A lone proline sat in a loop at the binding site, near a helix bearing a valine and several arginines. This surface belonged to the target, an Rrf2 family transcriptional regulator from Actinomycetes.

Target sequence: MASPQSTQFAVAVHVLTYLAGAGAGPGSQPGRLVGATELAASTQVTAVHVRRVLAPLREAGLLASTPGAHGGWRLLVDPADIRLDTVWRLVRGEEPVLAIHLPSPRCPVGRSIQDGLTQVDAEVARATEATLARTTVADLVPR

The starting design was a helical minibinder of 63 residues: SLSELEEYWAYLLEWLDEGYENFLAEVKGASEEEFEKAYEEHYKWVLEEMESFLEEVEAEAAQ

The two are predicted to dock like this:
């Protein structure tokens, strides 16, 4: 099952790739903007969810938004310079990769499992980032 | 959650207000025909934003 973090990452990459392919990037003709309704239709999530997913990306300077009838979103960074591990870290923040439950702090086995899975999670996170670093948003744009 | 929706509502109001300022800038000096077209487009945009928020509210309420 996909975790909420995995779904958020996929939607983020989808939006970035859509903007790149739609000519809404820095190397494109002047400032084509893609509206939230168009992005929501492409990603099949609500416009509210799109905005929530994009907030850390906007804060990091990967994209900008303009409100209004002729507003929308555009990329600020060349899609070839946007590695997927960068997007993964921005979306995930401090959250673990594995959906680790919160065991009773009074249980020795519970504490041991939490410690052990935290270490395993760190290893999974490093491997995930190493894999994602080999792909950029530009690599995902249809020819 | 309810608190996340309330935070988004505050953000949405600011977002809509900025969009209105952009609309006013667009129609400065506009003819009546240009103003009416821009107004209809602005109104449609506001409705789309509000509908998206209401969909999220309904999804939260259906938990």

All structures and effects on binding described here came from a prediction model, and none was measured in a laboratory. Each step edited the parent sequence, meaning the best binder so far, and edited positions always refer to the binder.

## Step 1: position 48

The edit was E to Q at position 48, in helix 2, where the glutamate hydrogen-bonded to target T37. The predicted effect on binding was neutral, and the parent sequence stayed. The glutamine found no steady partner, and binder Y8 lost contact with target R51, suggesting that the hydrogen bond contributed little.

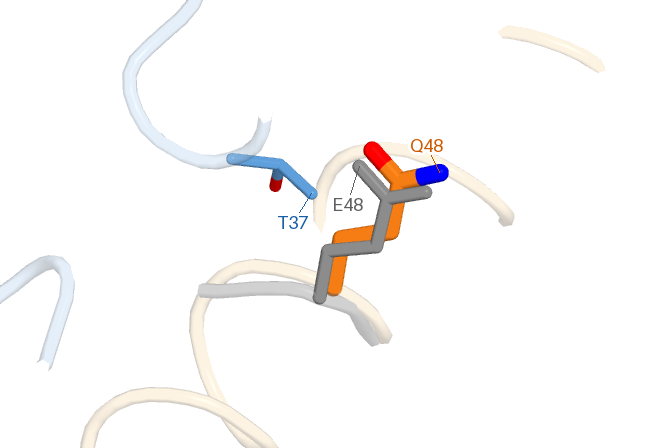
E to Q at position 48 beside target T37, with the old side chain gray, the new one orange and the target's residues blue. Here and below, any dashes link polar atoms that lie close in one sampled model; some don't hold up in repeat predictions, and the text doesn't count them.

## Step 2: positions 8, 59 and 60

The edits were Y to D at position 8, A to I at position 59 and E to Q at position 60. In helix 1, Y8 lay against target V48 and R51, while the other two, in helix 2, had no steady contacts. With these edits the complex was predicted to be more stable, and all three were carried forward.

D8 kept target V48 and formed a salt bridge with target R52, while I59 and Q60 grazed target T46 and R52, respectively. Binder S52 gained hydrogen bonds to the backbone of target A47 and V48, and binder F53 met that valine. The new charge pair plausibly helped, though no edit was isolated.

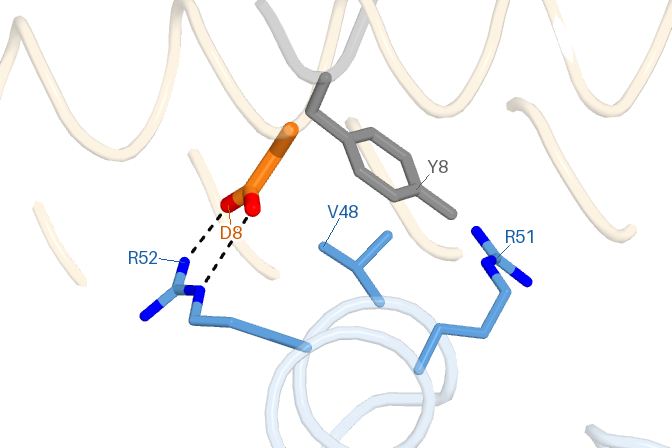
Y to D at position 8, with target V48, R51 and R52.

## Step 3: positions 12 and 49

This step combined L to D at position 12 with E to R at position 49. L12 had brushed target R51, and E49 had formed a salt bridge with it. The variant was predicted to be a far weaker binder than the parent sequence and was dropped. The model could not place it reliably, so no contacts explained the loss, although an arginine facing target R51 may have been repelled.

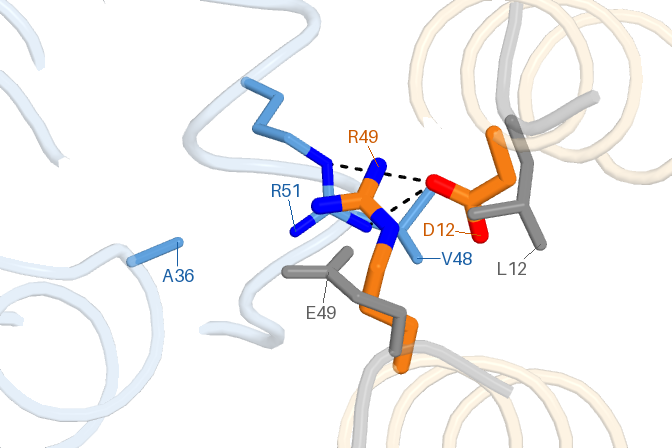
E to R at position 49 and L to D at position 12, with target A36, V48 and R51.

## Step 4: position 15

The edit was W to D at position 15, in helix 1, where the tryptophan covered target R51, S65, T66 and P67. Predicted affinity improved over the parent sequence, and the edit was kept. D15 still touched target R51 and P67 and added a salt bridge to the arginine. That pairing apparently outweighed the smaller surface, along with the loss of a hydrogen bond from binder W45 to target G68 and of binder F53's packing.

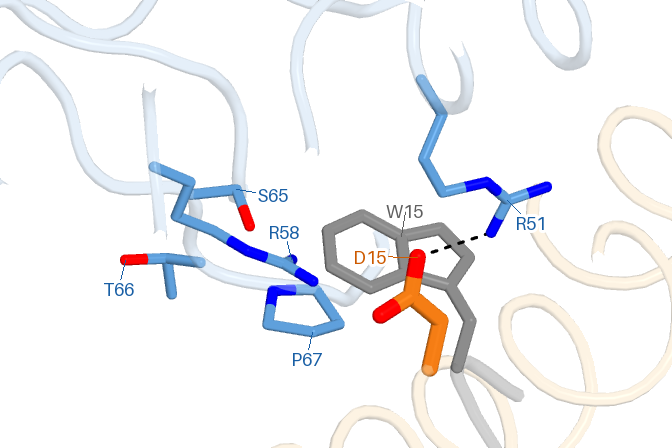
W to D at position 15, with target R51, S65, T66 and P67.

## Step 5: positions 15, 55 and 56

The edits were D to W at position 15, E to L at position 55 and E to M at position 56. D15 had paired with target R51, and E55 had rested on target T46. E56 had hydrogen-bonded to that threonine, touched target V48 and paired with target R52. Per the model, the combination probably lowered affinity sharply, and it was discarded.

W15 regained its earlier contacts, L55 grazed target T46, and M56 packed only against that threonine. Losing salt bridges to both arginines was the likely cost.

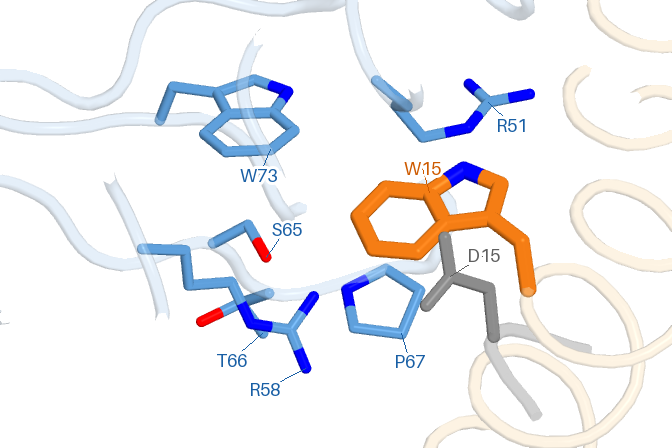
D to W at position 15, with target R51, S65, T66 and P67.

## Step 6: positions 8, 11 and 26

Helix 1 received D to L at position 8, Y to S at position 11 and E to F at position 26. D8 had engaged target V48 and R52, Y11 had lain against target R51 and A55, and E26 had hydrogen-bonded to target H70. The computed effect was unfavorable for binding, so the parent sequence stood.

L8 and F26 kept their neighbors through packing alone, S11 had no steady contact, and binder E56 lost its salt bridge. Nonpolar contact seemed a poor substitute for charge pairing at target R52, though the missing tyrosine may also have mattered.

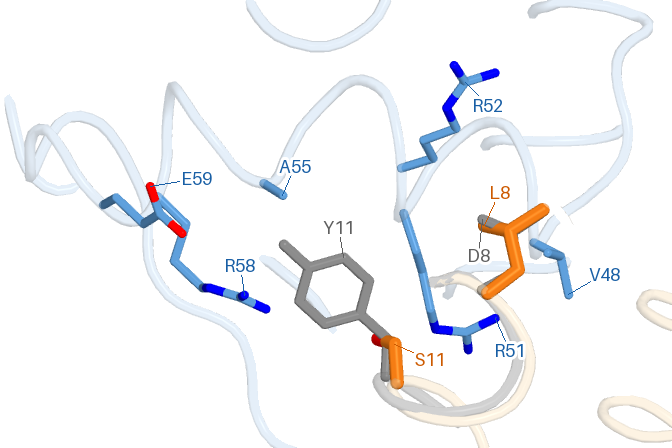
D to L at position 8 and Y to S at position 11, with target V48, R51, R52 and A55.

## Step 7: position 4

The edit was E to N at position 4, early in helix 1, where the glutamate formed a salt bridge with target R52. The modelled complex was about as stable as before, and the edit was not adopted. N4 still touched the arginine. Binder D8 and E56 may already have supplied enough negative charge there.

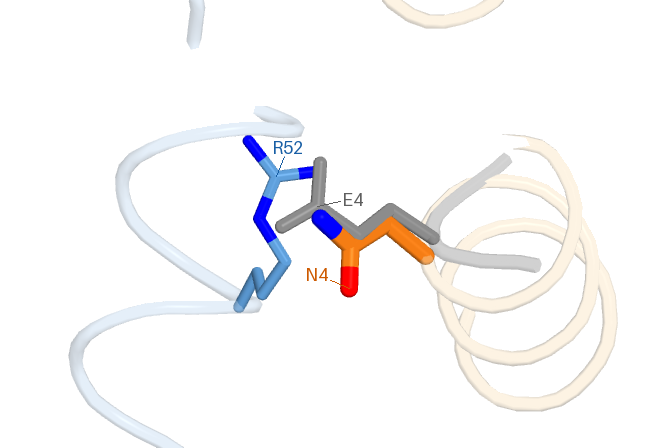
E to N at position 4, with target R52.

## Step 8: position 60

The edit was Q to R at position 60, where the glutamine lightly touched target R52. This variant was a weaker predicted binder than the parent sequence and was set aside. R60 put positive charge near target R52, and binder E56 lost its salt bridge. Repulsion probably outweighed the new contacts that binder E4 and E7 made with that arginine.

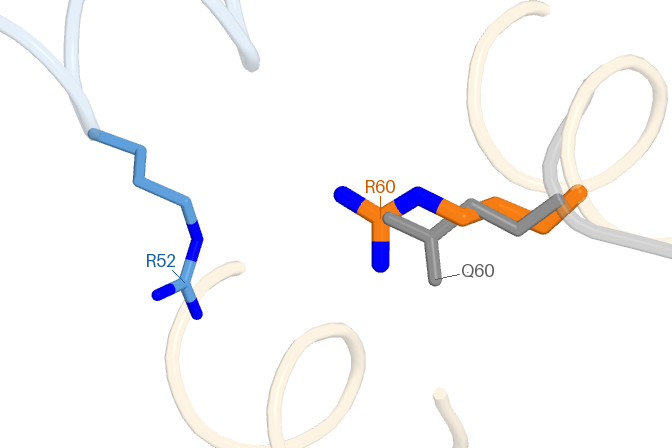
Q to R at position 60, with target R52.

## Step 9: position 52

The edit was S to L at position 52, in helix 2, where the serine hydrogen-bonded to the backbone of target A47 and V48. Predicted affinity diminished versus the parent sequence, which was retained. L52 leaned on target A47, binder E55 left target T46, and binder W45 regained its bond to target G68. The missing hydroxyl was the likely cause, since a leucine side chain cannot hydrogen-bond.

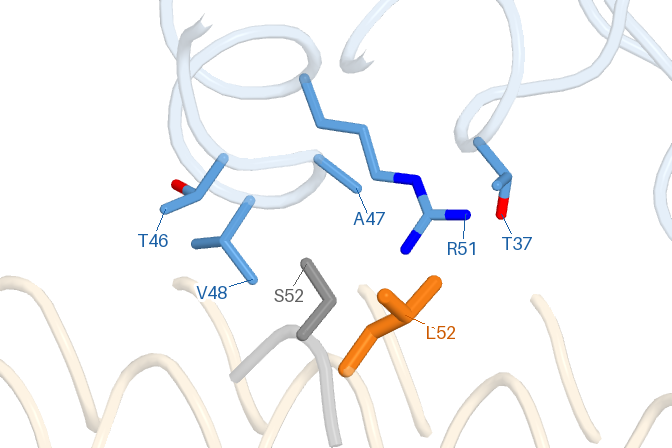
S to L at position 52, with target T46, A47 and V48.

## Step 10: positions 8 and 22

The edits were D to Q at position 8 and N to L at position 22. D8 had paired with target R52, and N22 had hydrogen-bonded to the backbone of target P67. According to the model, they probably reduced affinity greatly, and neither was kept. The glutamine touched only target V48, and the leucine rested on the proline. Each edit removed a polar interaction, and their costs could not be separated.

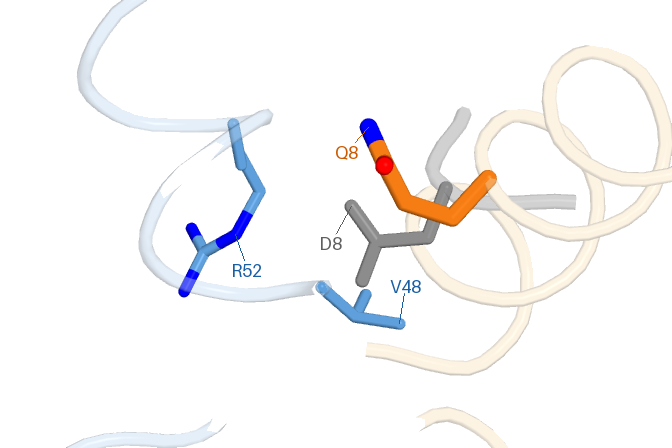
D to Q at position 8, with target V48 and R52.

## Step 11: positions 8, 11 and 49

The edits were D to L at position 8, Y to Q at position 11 and E to W at position 49. D8 and E49 had paired with target R52 and R51, respectively, and Y11 had covered target R51 and A55. The predicted effect was strongly unfavorable, and the set was dropped.

W49 spread over target A36, A47, V48 and R51, L8 touched target V48 and R52, and Q11 scarcely reached target R51. Binder E56 again lost its salt bridge. The added bulk apparently could not offset the lost charge pairs and tyrosine contacts.

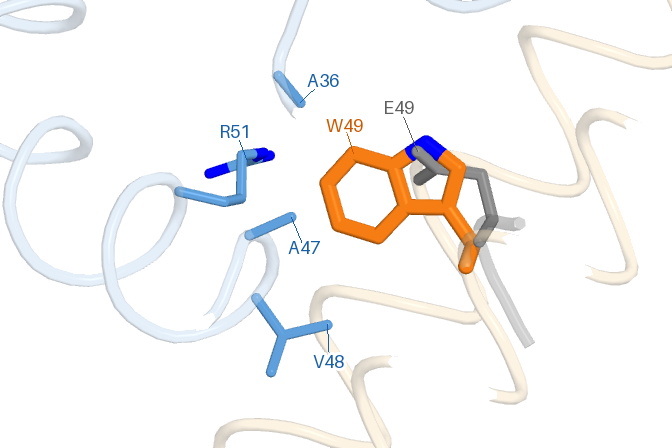
E to W at position 49, with target A36, A47, V48 and R51.

## Step 12: position 52

The edit was S to D at position 52, replacing the serine bonded to the backbone of target A47 and V48. With aspartate, the complex was expected to be less stable, so the serine stayed. D52 merely packed against target A47. Polarity alone seemed insufficient, perhaps because the bonds depended on the size and geometry of the hydroxyl.

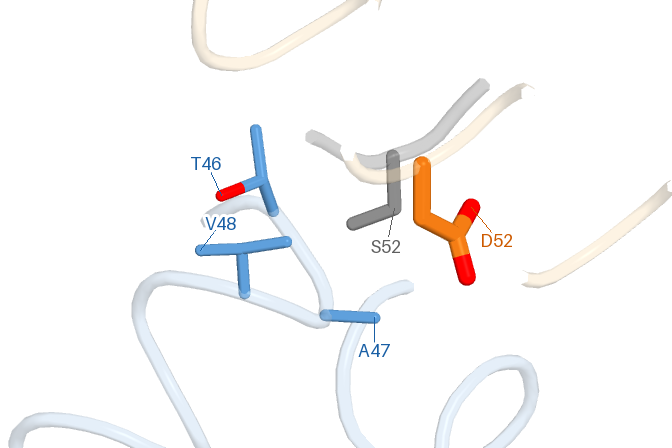
S to D at position 52, with target T46, A47 and V48.

## Step 13: positions 8, 45 and 53

The edits were D to I at position 8, W to H at position 45 and F to Y at position 53. D8 had engaged target V48 and R52, W45 had lain across target P67, G68 and A69, and F53 had skimmed target V48. The variant was modelled as a far weaker binder and was rejected. No dependable bound arrangement emerged, leaving the cause unresolved.

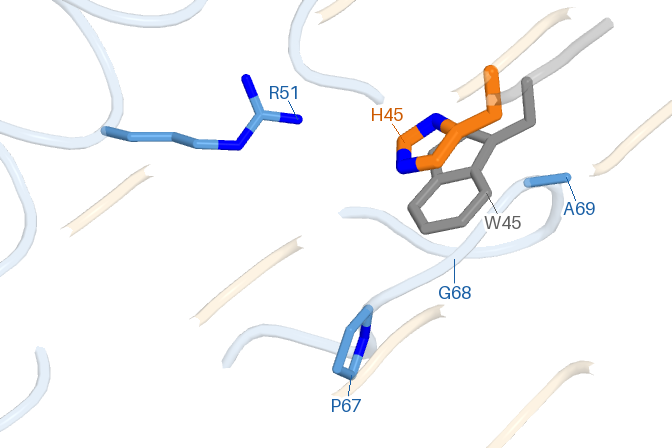
W to H at position 45, with target P67, G68 and A69.

## Step 14: position 52

The edit was S to I at position 52, again replacing the hydrogen-bond partner of target A47 and V48. Computed affinity fell below that of the parent sequence, which stayed. I52 rested on target A47, with the same shifts elsewhere as leucine. All three replacements had lost the backbone bonds, supporting a need for a small hydroxyl side chain.

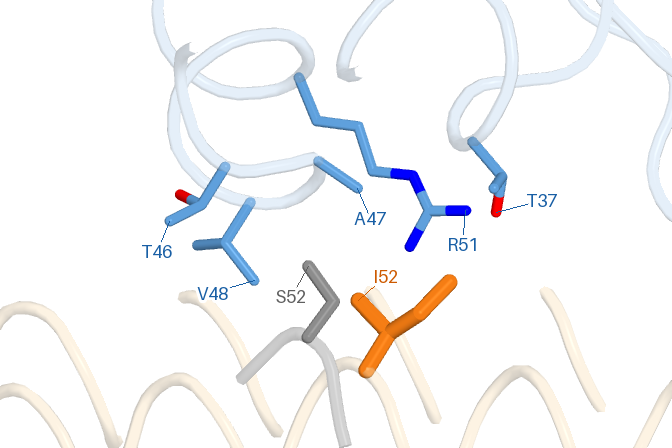
S to I at position 52, with target T46, A47 and V48.

## Step 15: positions 41 and 48

Helix 2 received E to D at position 41 and E to D at position 48. E41 had hydrogen-bonded to target H70, and E48 by now only brushed target T37. Per the model, the pair probably left affinity about unchanged, and it was not carried forward. D41 grazed target A69 and H70 without the bond, and D48 still brushed the threonine. Both positions appeared peripheral.

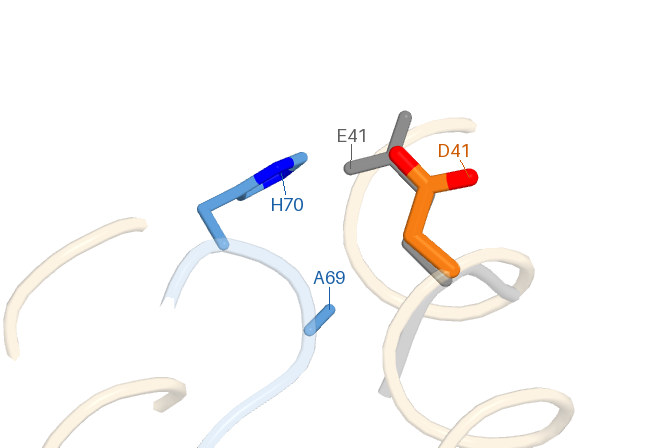
E to D at position 41, with target A69 and H70.

## Step 16: positions 22 and 56

The edits were N to D at position 22 and E to Q at position 56. N22 had bonded to the backbone of target P67, and E56 had engaged target T46, V48 and R52. The modelled effect was highly unfavorable for binding, and both were discarded.

D22 lost steady contact, probably because a charged aspartate cannot donate a hydrogen bond to a carbonyl. Q56 kept target T46 and V48 but lost the salt bridge, while binder Q60 gained a hydrogen bond to target R52. Either loss could have dominated.

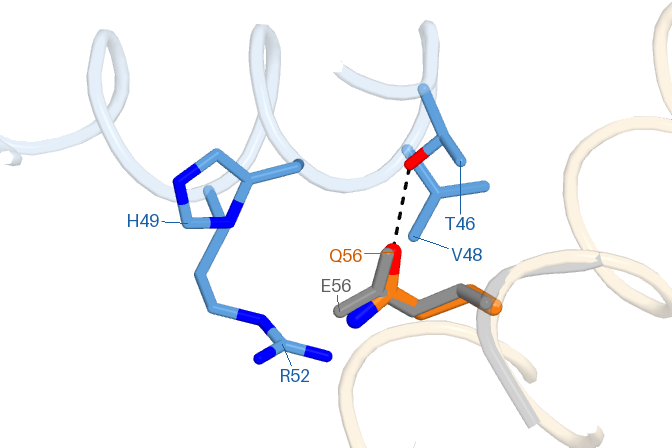
E to Q at position 56, with target T46, V48 and R52.

## Step 17: positions 49 and 55

The edits were E to L at position 49 and E to Y at position 55. E49 had paired with target R51, and E55 had rested on target T46. With both edits the complex was predicted to be far more stable, and they entered the parent sequence.

L49 grazed target V48, Y55 lay against target T46, and binder E7, D8 and Y11 gained packing against target R52. Helix 1 may have settled more closely, but the local contacts did not readily explain so large a gain, and neither edit was tested alone.

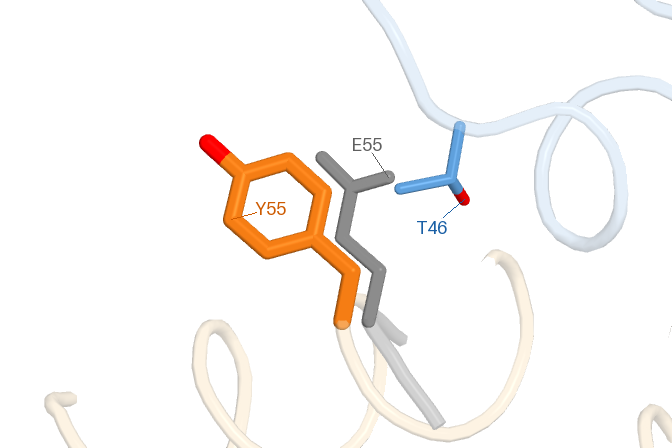
E to Y at position 55, with target T46.

## What the predictions favored

The best design combined steps 2, 4 and 17 and was predicted to bind far better than the start, with a confidently modelled interface: SLSELEEDWAYLLEDLDEGYENFLAEVKGASEEEFEKAYEEHYKWVLELMESFLYEVEIQAAQ

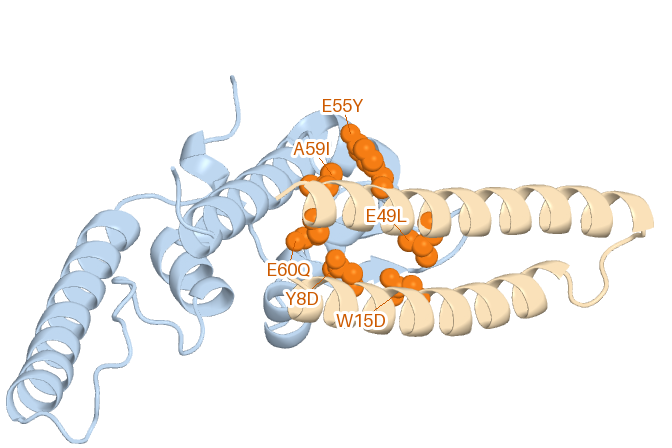
The whole final complex, with the target pale blue, the binder pale orange and side chains that differ from the start as orange spheres.

The predictions favored acidic side chains facing the target's arginines: binder D15 at target R51, and binder D8 and E56 at target R52, although only D15 was tested alone. They also favored serine at binder position 52 for bonding to the target backbone. Combined edits gave less direct support for a hydrogen-bond donor at position 22 and for aromatic rings at positions 11 and 45, against the arginine-bearing helix and the proline loop, respectively. Leucine at position 49 and tyrosine at position 55 were favored as a pair, even at the cost of a salt bridge.

Binder positions 4, 41 and 48 tolerated the polar replacements tried. The predictions argued against placing positive charge beside target R52, enlarging the side chain at position 52, or removing the acids at positions 8, 15 and 56.